User: What chemical problem does this site on an Actinomycetes TetR family transcriptional regulator pose for a binder?

Expert: It is a broad, mostly helical surface where leucines and aromatic rings lie among arginines. A binder has to cover the oily patches while accommodating the charged and polar groups beside them. The structures and binding changes discussed here are a computational model's predictions, not observations.

User: Here is the target: MRADARANRDAILAAARTLYASDSVVPYSAVAAEAGVGIATLYRHFPTPDDLIEGLARDIAAQIRDICARRLEEMGTDPAAGWTGFAGDIAALRLGILFPHLFRGLSTDTLPRSIHDLREETFGAIDTVVDAARSAGLVRHDASTLQIHLGLSLLTRPTPEIVDQLVPGLTDWLIDVFLRGLRP

And the starting minibinder: SEEEFEELFNYDENELLAMIISVLQKADDNGGKMSAEEYDRLIKLLIVYYSKSDGIYIEFMFSD

Here is the predicted structure of the unmutated complex.
């Protein structure tokens, strides 16, 4: 892939992430404008809305796997710092905001097989980090990888706008206490 | 346990969020520590909370 074509693809995905985080329905023209590309360029990269959603899912999965790899390496020298950084990086992805857009109007029956495969690969990477944290004495034995991922994803969901304005830092506090509760 | 889940589904999202905060506040007051029972309740609250706002995500996460 040529460097300018890769840059356009990345810009389109970044624009889509930004717009989907704020709106329930985002037209292709808005994505193209936000990405700074022509509408024809957008259609060339993502011929259908399903292609864009799959691209977003792959991009999110790649970010999670990259976080896992980097933090697992850090845990080799400082397990507590790597574990805390892992949880913070995952929470910062704000999956609770993005997932309604990824699954809009779909059921688990109609999701492409490739999305299910991405879930499996991503959970495998997360499980490796969680196992390292448990071996280091940082995670209680009754906390599964699924529960930890669910807690981090759910705890980073948007709260009502008025609550966010009145209690800044609520999400950070929730994550901090959840992680401390995970200790043996 | 299934009775506990059914009872939790009677609460709205704001009530469930307040219950989650209450569990975490109690843990924070105790140095962050949770008993196995407290941890189990927190996980159930999180599952029910998310189920009311995005049930397909829960189905996806807990599918085979």
């Amino acid at each position: 892939m040529r460097a300018d074509a890769r840059a356009n693809r990345d810009a389109i995905l970044a624009a889509a992430r930004t717009l989907y985080a704020s709106d329930s329905v985002v037209p292709y023209s808005a994505v193209a404008a936000e990405a700074g590309v022509g509408i024809a360029t957008l259609y060339r990269h993502f011929p259908t809305p399903d292609d864009l959603i799959e691209g977003l899912a792959r991009d999110i999965a790649a970010q999670i796997r990259d976080i896992c790899a980097r933090r697992l390496e850090e845990m080799g020298t400082d397990p507590a710092a790597g574990w805390t950084g892992f949880a913070g990086d995952i929470a910062a992805l704000r999956l609770g905001i993005l997932f309604p857009h990824l699954f809009r109007g779909l059921s688990t029956d109609t999701l492409p097989r490739s999305i299910h495969d991405l879930r499996e690969e991503t959970f495998g990477a997360i499980d490796t980090v969680v196992d390292a944290a448990r071996s280091a004495g940082l995670v209680r034995h009754d906390a599964s990888t699924l529960q930890i991922h669910l807690g981090l994803s759910l705890l980073t969901r948007p709260t009502p706008e008025i609550v966010d304005q009145l209690v800044p830092g609520l999400t950070d506090w929730l994550i901090d206490v959840f992680l401390r509760g995970l200790r043996p | 346990s299934e009775e506990e889940f059914e009872e939790l589904f009677n609460y709205d999202e704001n009530e469930l969020l307040a219950m989650i905060i209450s569990v975490l506040q109690k843990a924070d007051d105790n140095g962050g520590k949770m008993s196995a029972e407290e941890y189990d309740r927190l996980i159930k609250l999180l599952i029910v909370y998310y189920s009311k706002s995005d049930g397909i995500y829960i189905e996806f996460m807990f599918s085979d």

How do I tell their residues apart?

Expert: The binder ends at position 64, so every higher number belongs to the target.

User: The first design swaps Y39→F and Y50→D, both in helix 3. What happens?

Expert: Computed binding goes up sharply, and this design becomes the baseline. F39 gives up tyrosine's hydrogen bond to Q147 and its contact with D142, but still lies against R140, A143, Q147 and L182. Y50 rested on L154 and R157, while D50 touches only L154. An acid near R157 may be favorable, though neither swap can be credited alone.

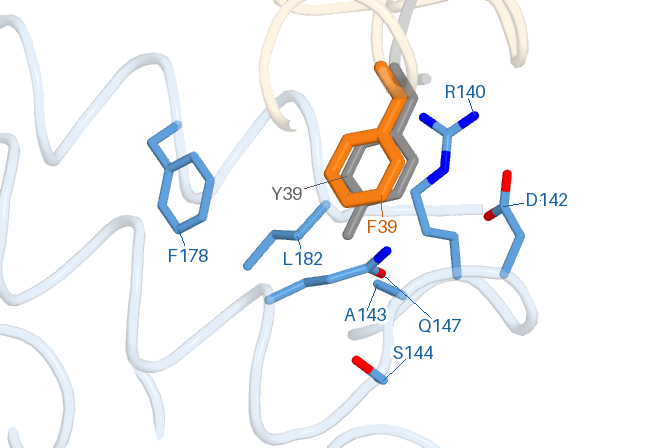
Y39→F beside target R140, A143, Q147 and L182, with the old side chain gray, the new one orange and target residues blue. These views use one predicted model apiece and draw its polar contacts as dashes; some don't hold up in repeat predictions, and the text doesn't count them.

User: What about L24→Y in helix 2, with A36→F in helix 3?

Expert: The pair is predicted to impair binding severely, so the baseline stays. Y24 keeps leucine's contacts with W173, L174 and V177 but loses L155. F36 presses against D142, which alanine only grazed. Nearby, L46 loses L150 and L155, suggesting that the added bulk disturbs the fit.

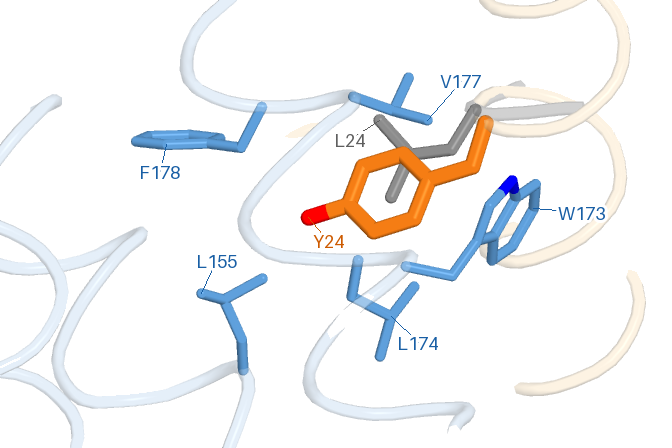
L24→Y with target L155, W173, L174 and V177.

User: And D28→L in helix 2, with S63→P in the tail?

Expert: Computed binding goes down steeply, and both are discarded. L28 still touches W173 and V177, but cannot make aspartate's hydrogen bond to W173 or its salt bridge with R180. P63 loses serine's hydrogen bond to R119 and shifts from T108 to E120 and F123. Either polar loss could be responsible.

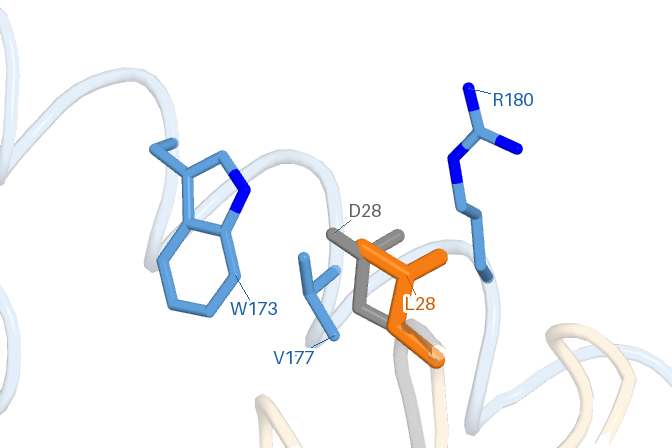
D28→L with target W173, V177 and R180.

User: How does L24→A fare alongside S53→N in helix 3?

Expert: Computed binding is essentially unchanged, so the baseline stands. Of leucine's partners, A24 retains only W173. N53 rests against R157 without serine's hydrogen bond, while D54 gains a salt bridge to that arginine, which might offset the losses.

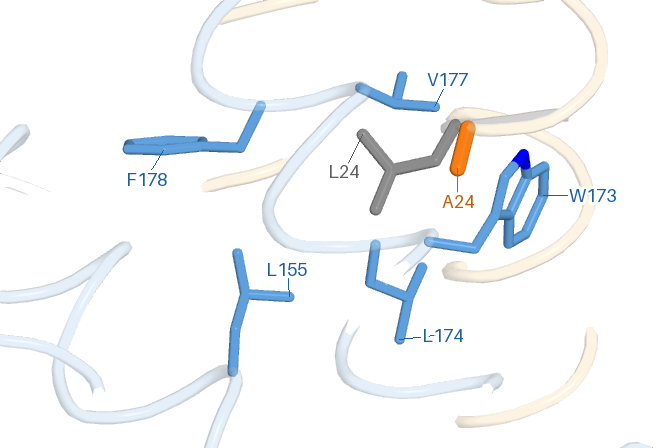
L24→A with target L155, W173, L174 and V177.

User: What comes of Y57→F in helix 4 and D64→N at the C terminus?

Expert: They are expected to enhance affinity, and both enter the baseline. F57 gives up hydrogen bonds to H149 and S153, yet sits against both, as well as F99 and L150. A plain ring may suit this partly oily spot better. N64 only brushes the target around D109, where D64 had no stable contact. Each swap's share is unresolved.

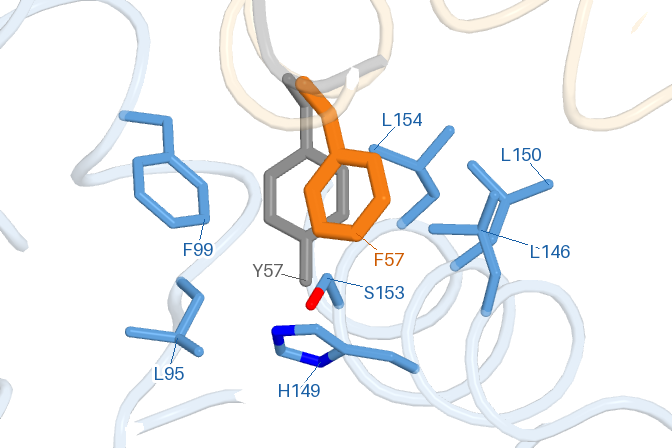
Y57→F among target F99, H149, L150 and S153.

User: What do D28→Q and S53→A do?

Expert: Together they are predicted to impair binding, and neither is kept. Q28 preserves the hydrogen bond to W173 and the packing on W173 and V177, but has no charge to pair with R180. A53 loses its hydrogen bond to R157. Both designs that neutralize position 28 fare worse, which points to the salt bridge, although each includes a second swap.

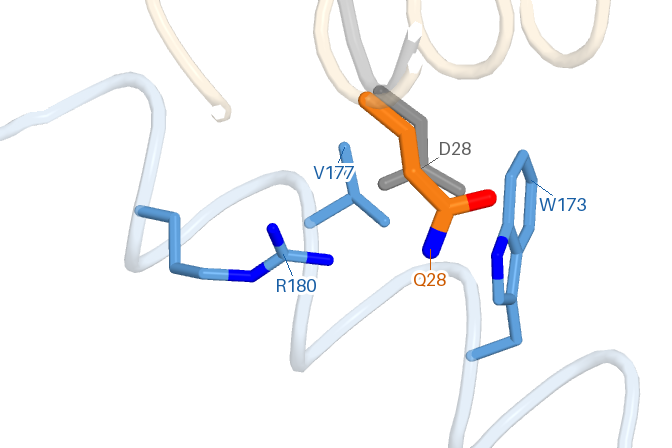
D28→Q with target W173, V177 and R180.

User: Suppose L24→Y is paired with D50→L.

Expert: This design is expected to reduce affinity greatly and is set aside. Y24 trades L155 for F178, while I21 loses L170 and L42 loses F178. L50 moves from L154 to R157, placing an oily group by a charge, and E13 loses its salt bridge to that arginine. Tyrosine at 24 now features in two large drops, so crowding is plausible, but removing the acid may also matter.

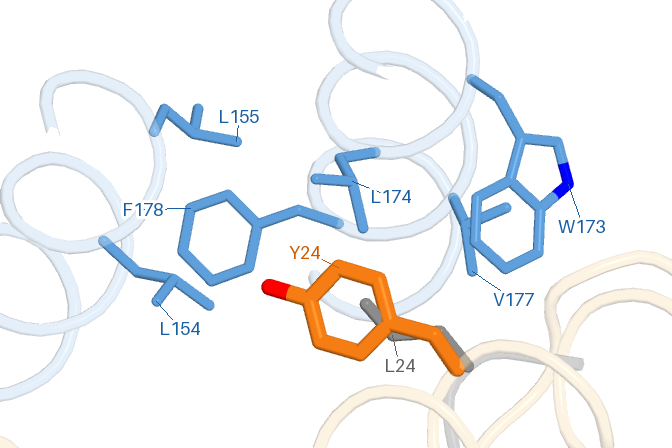
L24→Y with target L155, W173, L174, V177 and F178.

User: What about Y49→R alone, in helix 3?

Expert: It is predicted to improve binding and joins the baseline. Y49 lay against R157, with a backbone hydrogen bond to it. R49 instead hydrogen-bonds to the backbone of P158, and D54 gains contact with P100. The new bond may outweigh having two positive charges close together, perhaps because the binder's D50 and D54 both pair with R157.

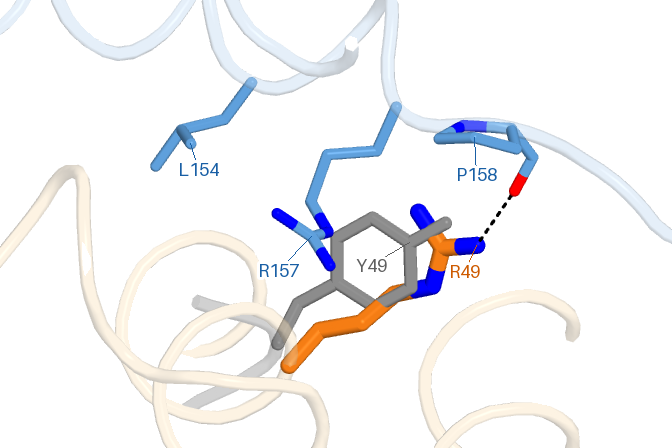
Y49→R with target L154, R157 and P158.

User: And D54→K, at the end of that helix?

Expert: Computed binding goes down, leaving the baseline as it is. D54 touched P100 and formed a salt bridge with R157, whereas K54 finds no lasting partner. M61 also loses its backbone hydrogen bond to R119. The likely cause is that reversing the charge turns attraction to R157 into repulsion.

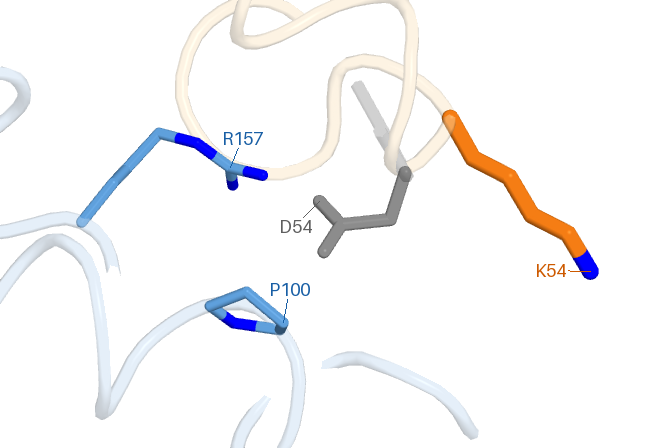
D54→K with target P100 and R157.

User: What does Q25→S do in helix 2?

Expert: No real change in affinity is expected, and Q25 stays. Serine touches W173 just as glutamine did, though L24 loses its contact with that ring. The longer side chain seems to add little.

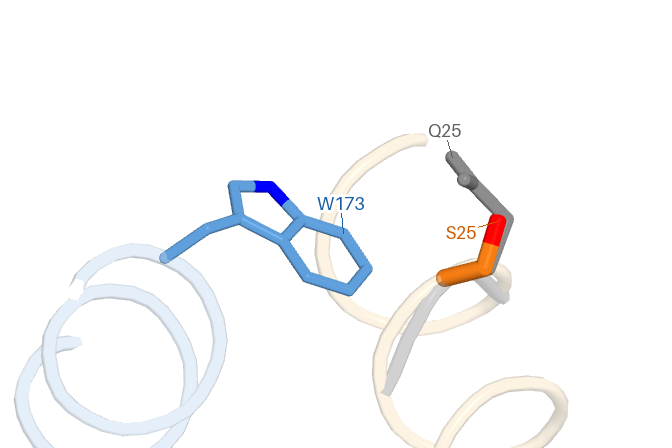
Q25→S beside target W173.

User: How about E59→G in helix 4?

Expert: Computed binding holds about level, so the swap is not adopted. Glutamate leaned on T108, which glycine scarcely reaches, and F60 picks up L111. The T108 contact appears dispensable.

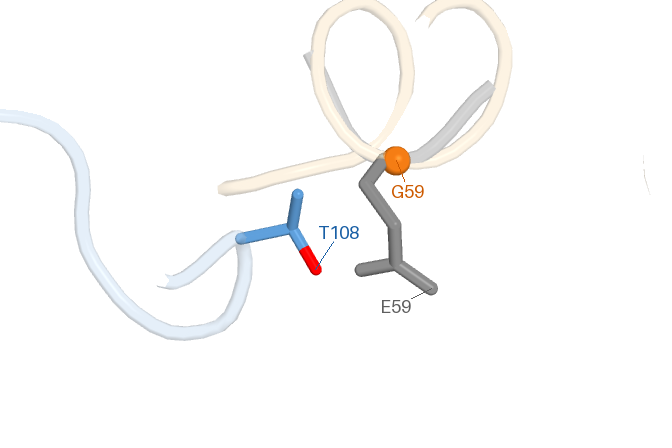
E59→G beside target T108.

User: What if L24→A comes with F39→L?

Expert: The pair is predicted to leave binding much the same, and the baseline carries on. A24 loses L174 but keeps W173 and V177. L39 loses R140 but keeps A143, Q147, F178 and L182. I21 gains W173 and I43 gains L150 and F178, so neighbors may compensate for the smaller side chains.

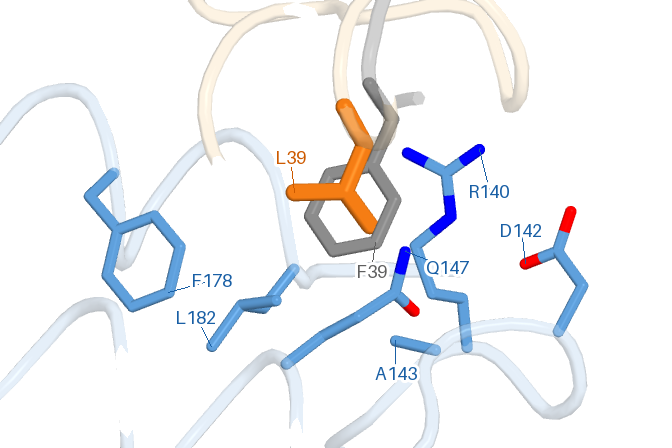
F39→L with target R140, A143, Q147, F178 and L182.

User: And D54→N with F60→I in helix 4?

Expert: These are expected to reduce affinity and are not carried forward. N54 loses P100 and the R157 salt bridge, and only skims R104. I60 keeps F99, F103 and the backbone hydrogen bond to R119, but exchanges packing on I115 and R119 for L111. Losing the acid fits the D54→K result, so the ring's own contribution remains uncertain.

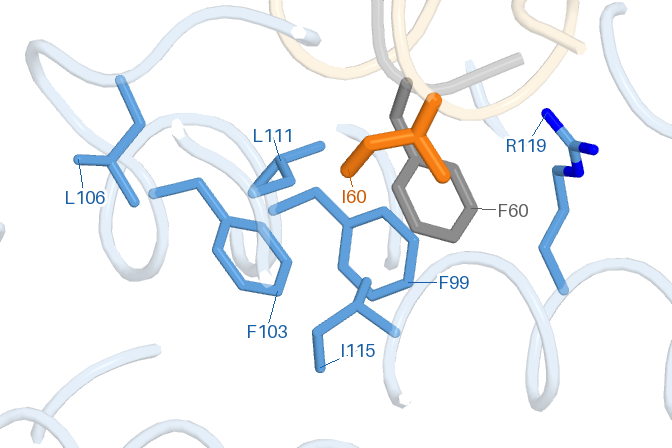
F60→I among target F99, F103, L111, I115 and R119.

User: What happens with I56→V in helix 4 and N64→D?

Expert: Computed binding hardly moves, so I56 and N64 remain. Valine still covers F99, P100 and F103, losing only R104. D64 forms a backbone-to-backbone hydrogen bond with D109, where asparagine made only glancing contacts. Since the acid returns without evident cost, the earlier gain may owe more to Y57→F.

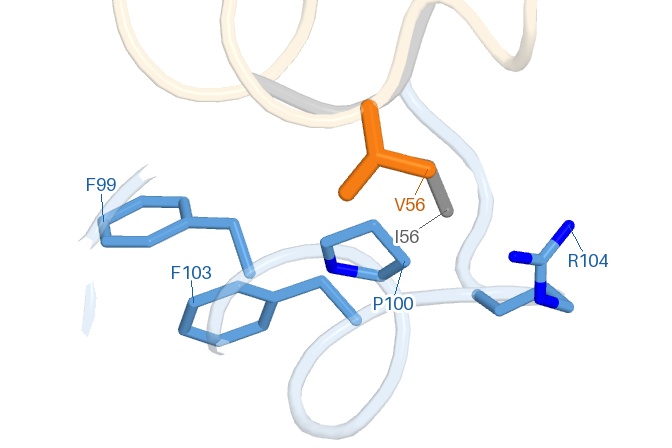
I56→V with target F99, P100, F103 and R104.

User: What about R49→Q?

Expert: That swap is predicted to impair binding heavily and is rejected. Q49 loses the hydrogen bond to the P158 backbone and makes no stable contact. D54 also leaves P100 and R157, pairing with R104 instead. Removing the like charge brings no net benefit, so arginine's reach probably helps organize this region.

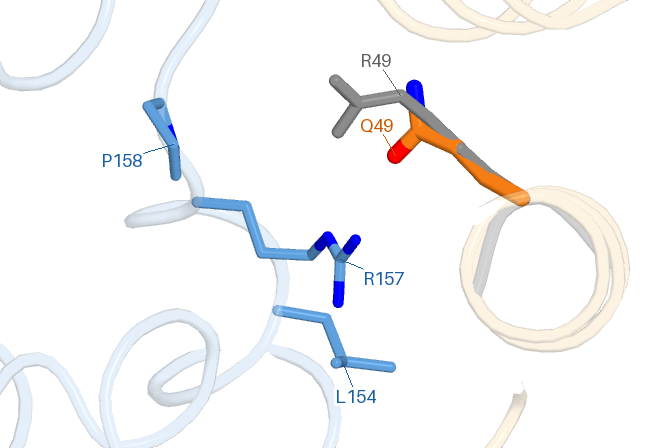
R49→Q with target L154, R157 and P158.

User: Which design is best overall?

Expert: The baseline carrying Y39→F, Y49→R, Y50→D, Y57→F and D64→N. Its computed binding is far above the start's, and its interface is predicted with confidence.

Its sequence is: SEEEFEELFNYDENELLAMIISVLQKADDNGGKMSAEEFDRLIKLLIVRDSKSDGIFIEFMFSN

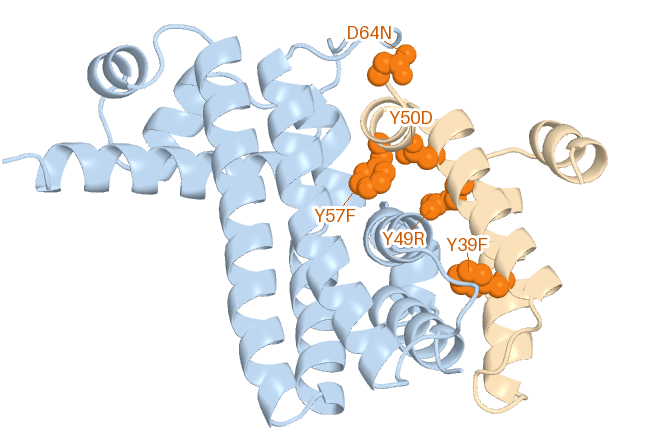
The whole final complex, with the target pale blue, the binder pale orange and side chains that differ from the start as orange spheres.

User: So what does this target want from a binder?

Expert: The predictions favor nonpolar packing with well-placed charges. On the binder, F39 covers A143, F178 and L182, with leucine apparently tolerated. I56, F57 and F60 gather around F99, with valine acceptable at 56 and phenylalanine probably preferable to tyrosine at 57. I21, L42, L46, I47, M61 and F62 extend the oily contact, though none is varied.

Among polar positions, single swaps give the clearest support to arginine at 49, reaching the P158 backbone, and aspartate at 54, facing R157. Paired swaps also favor acids at 50, by R157, and at 28, by R180. Positions 25 and 59 accept smaller residues.

The predictions argue against lysine at 54 and glutamine at 49. With less certainty, they disfavor neutralizing 28, 50 or 54, proline at 63, and tyrosine at 24, where leucine or alanine seems to fit.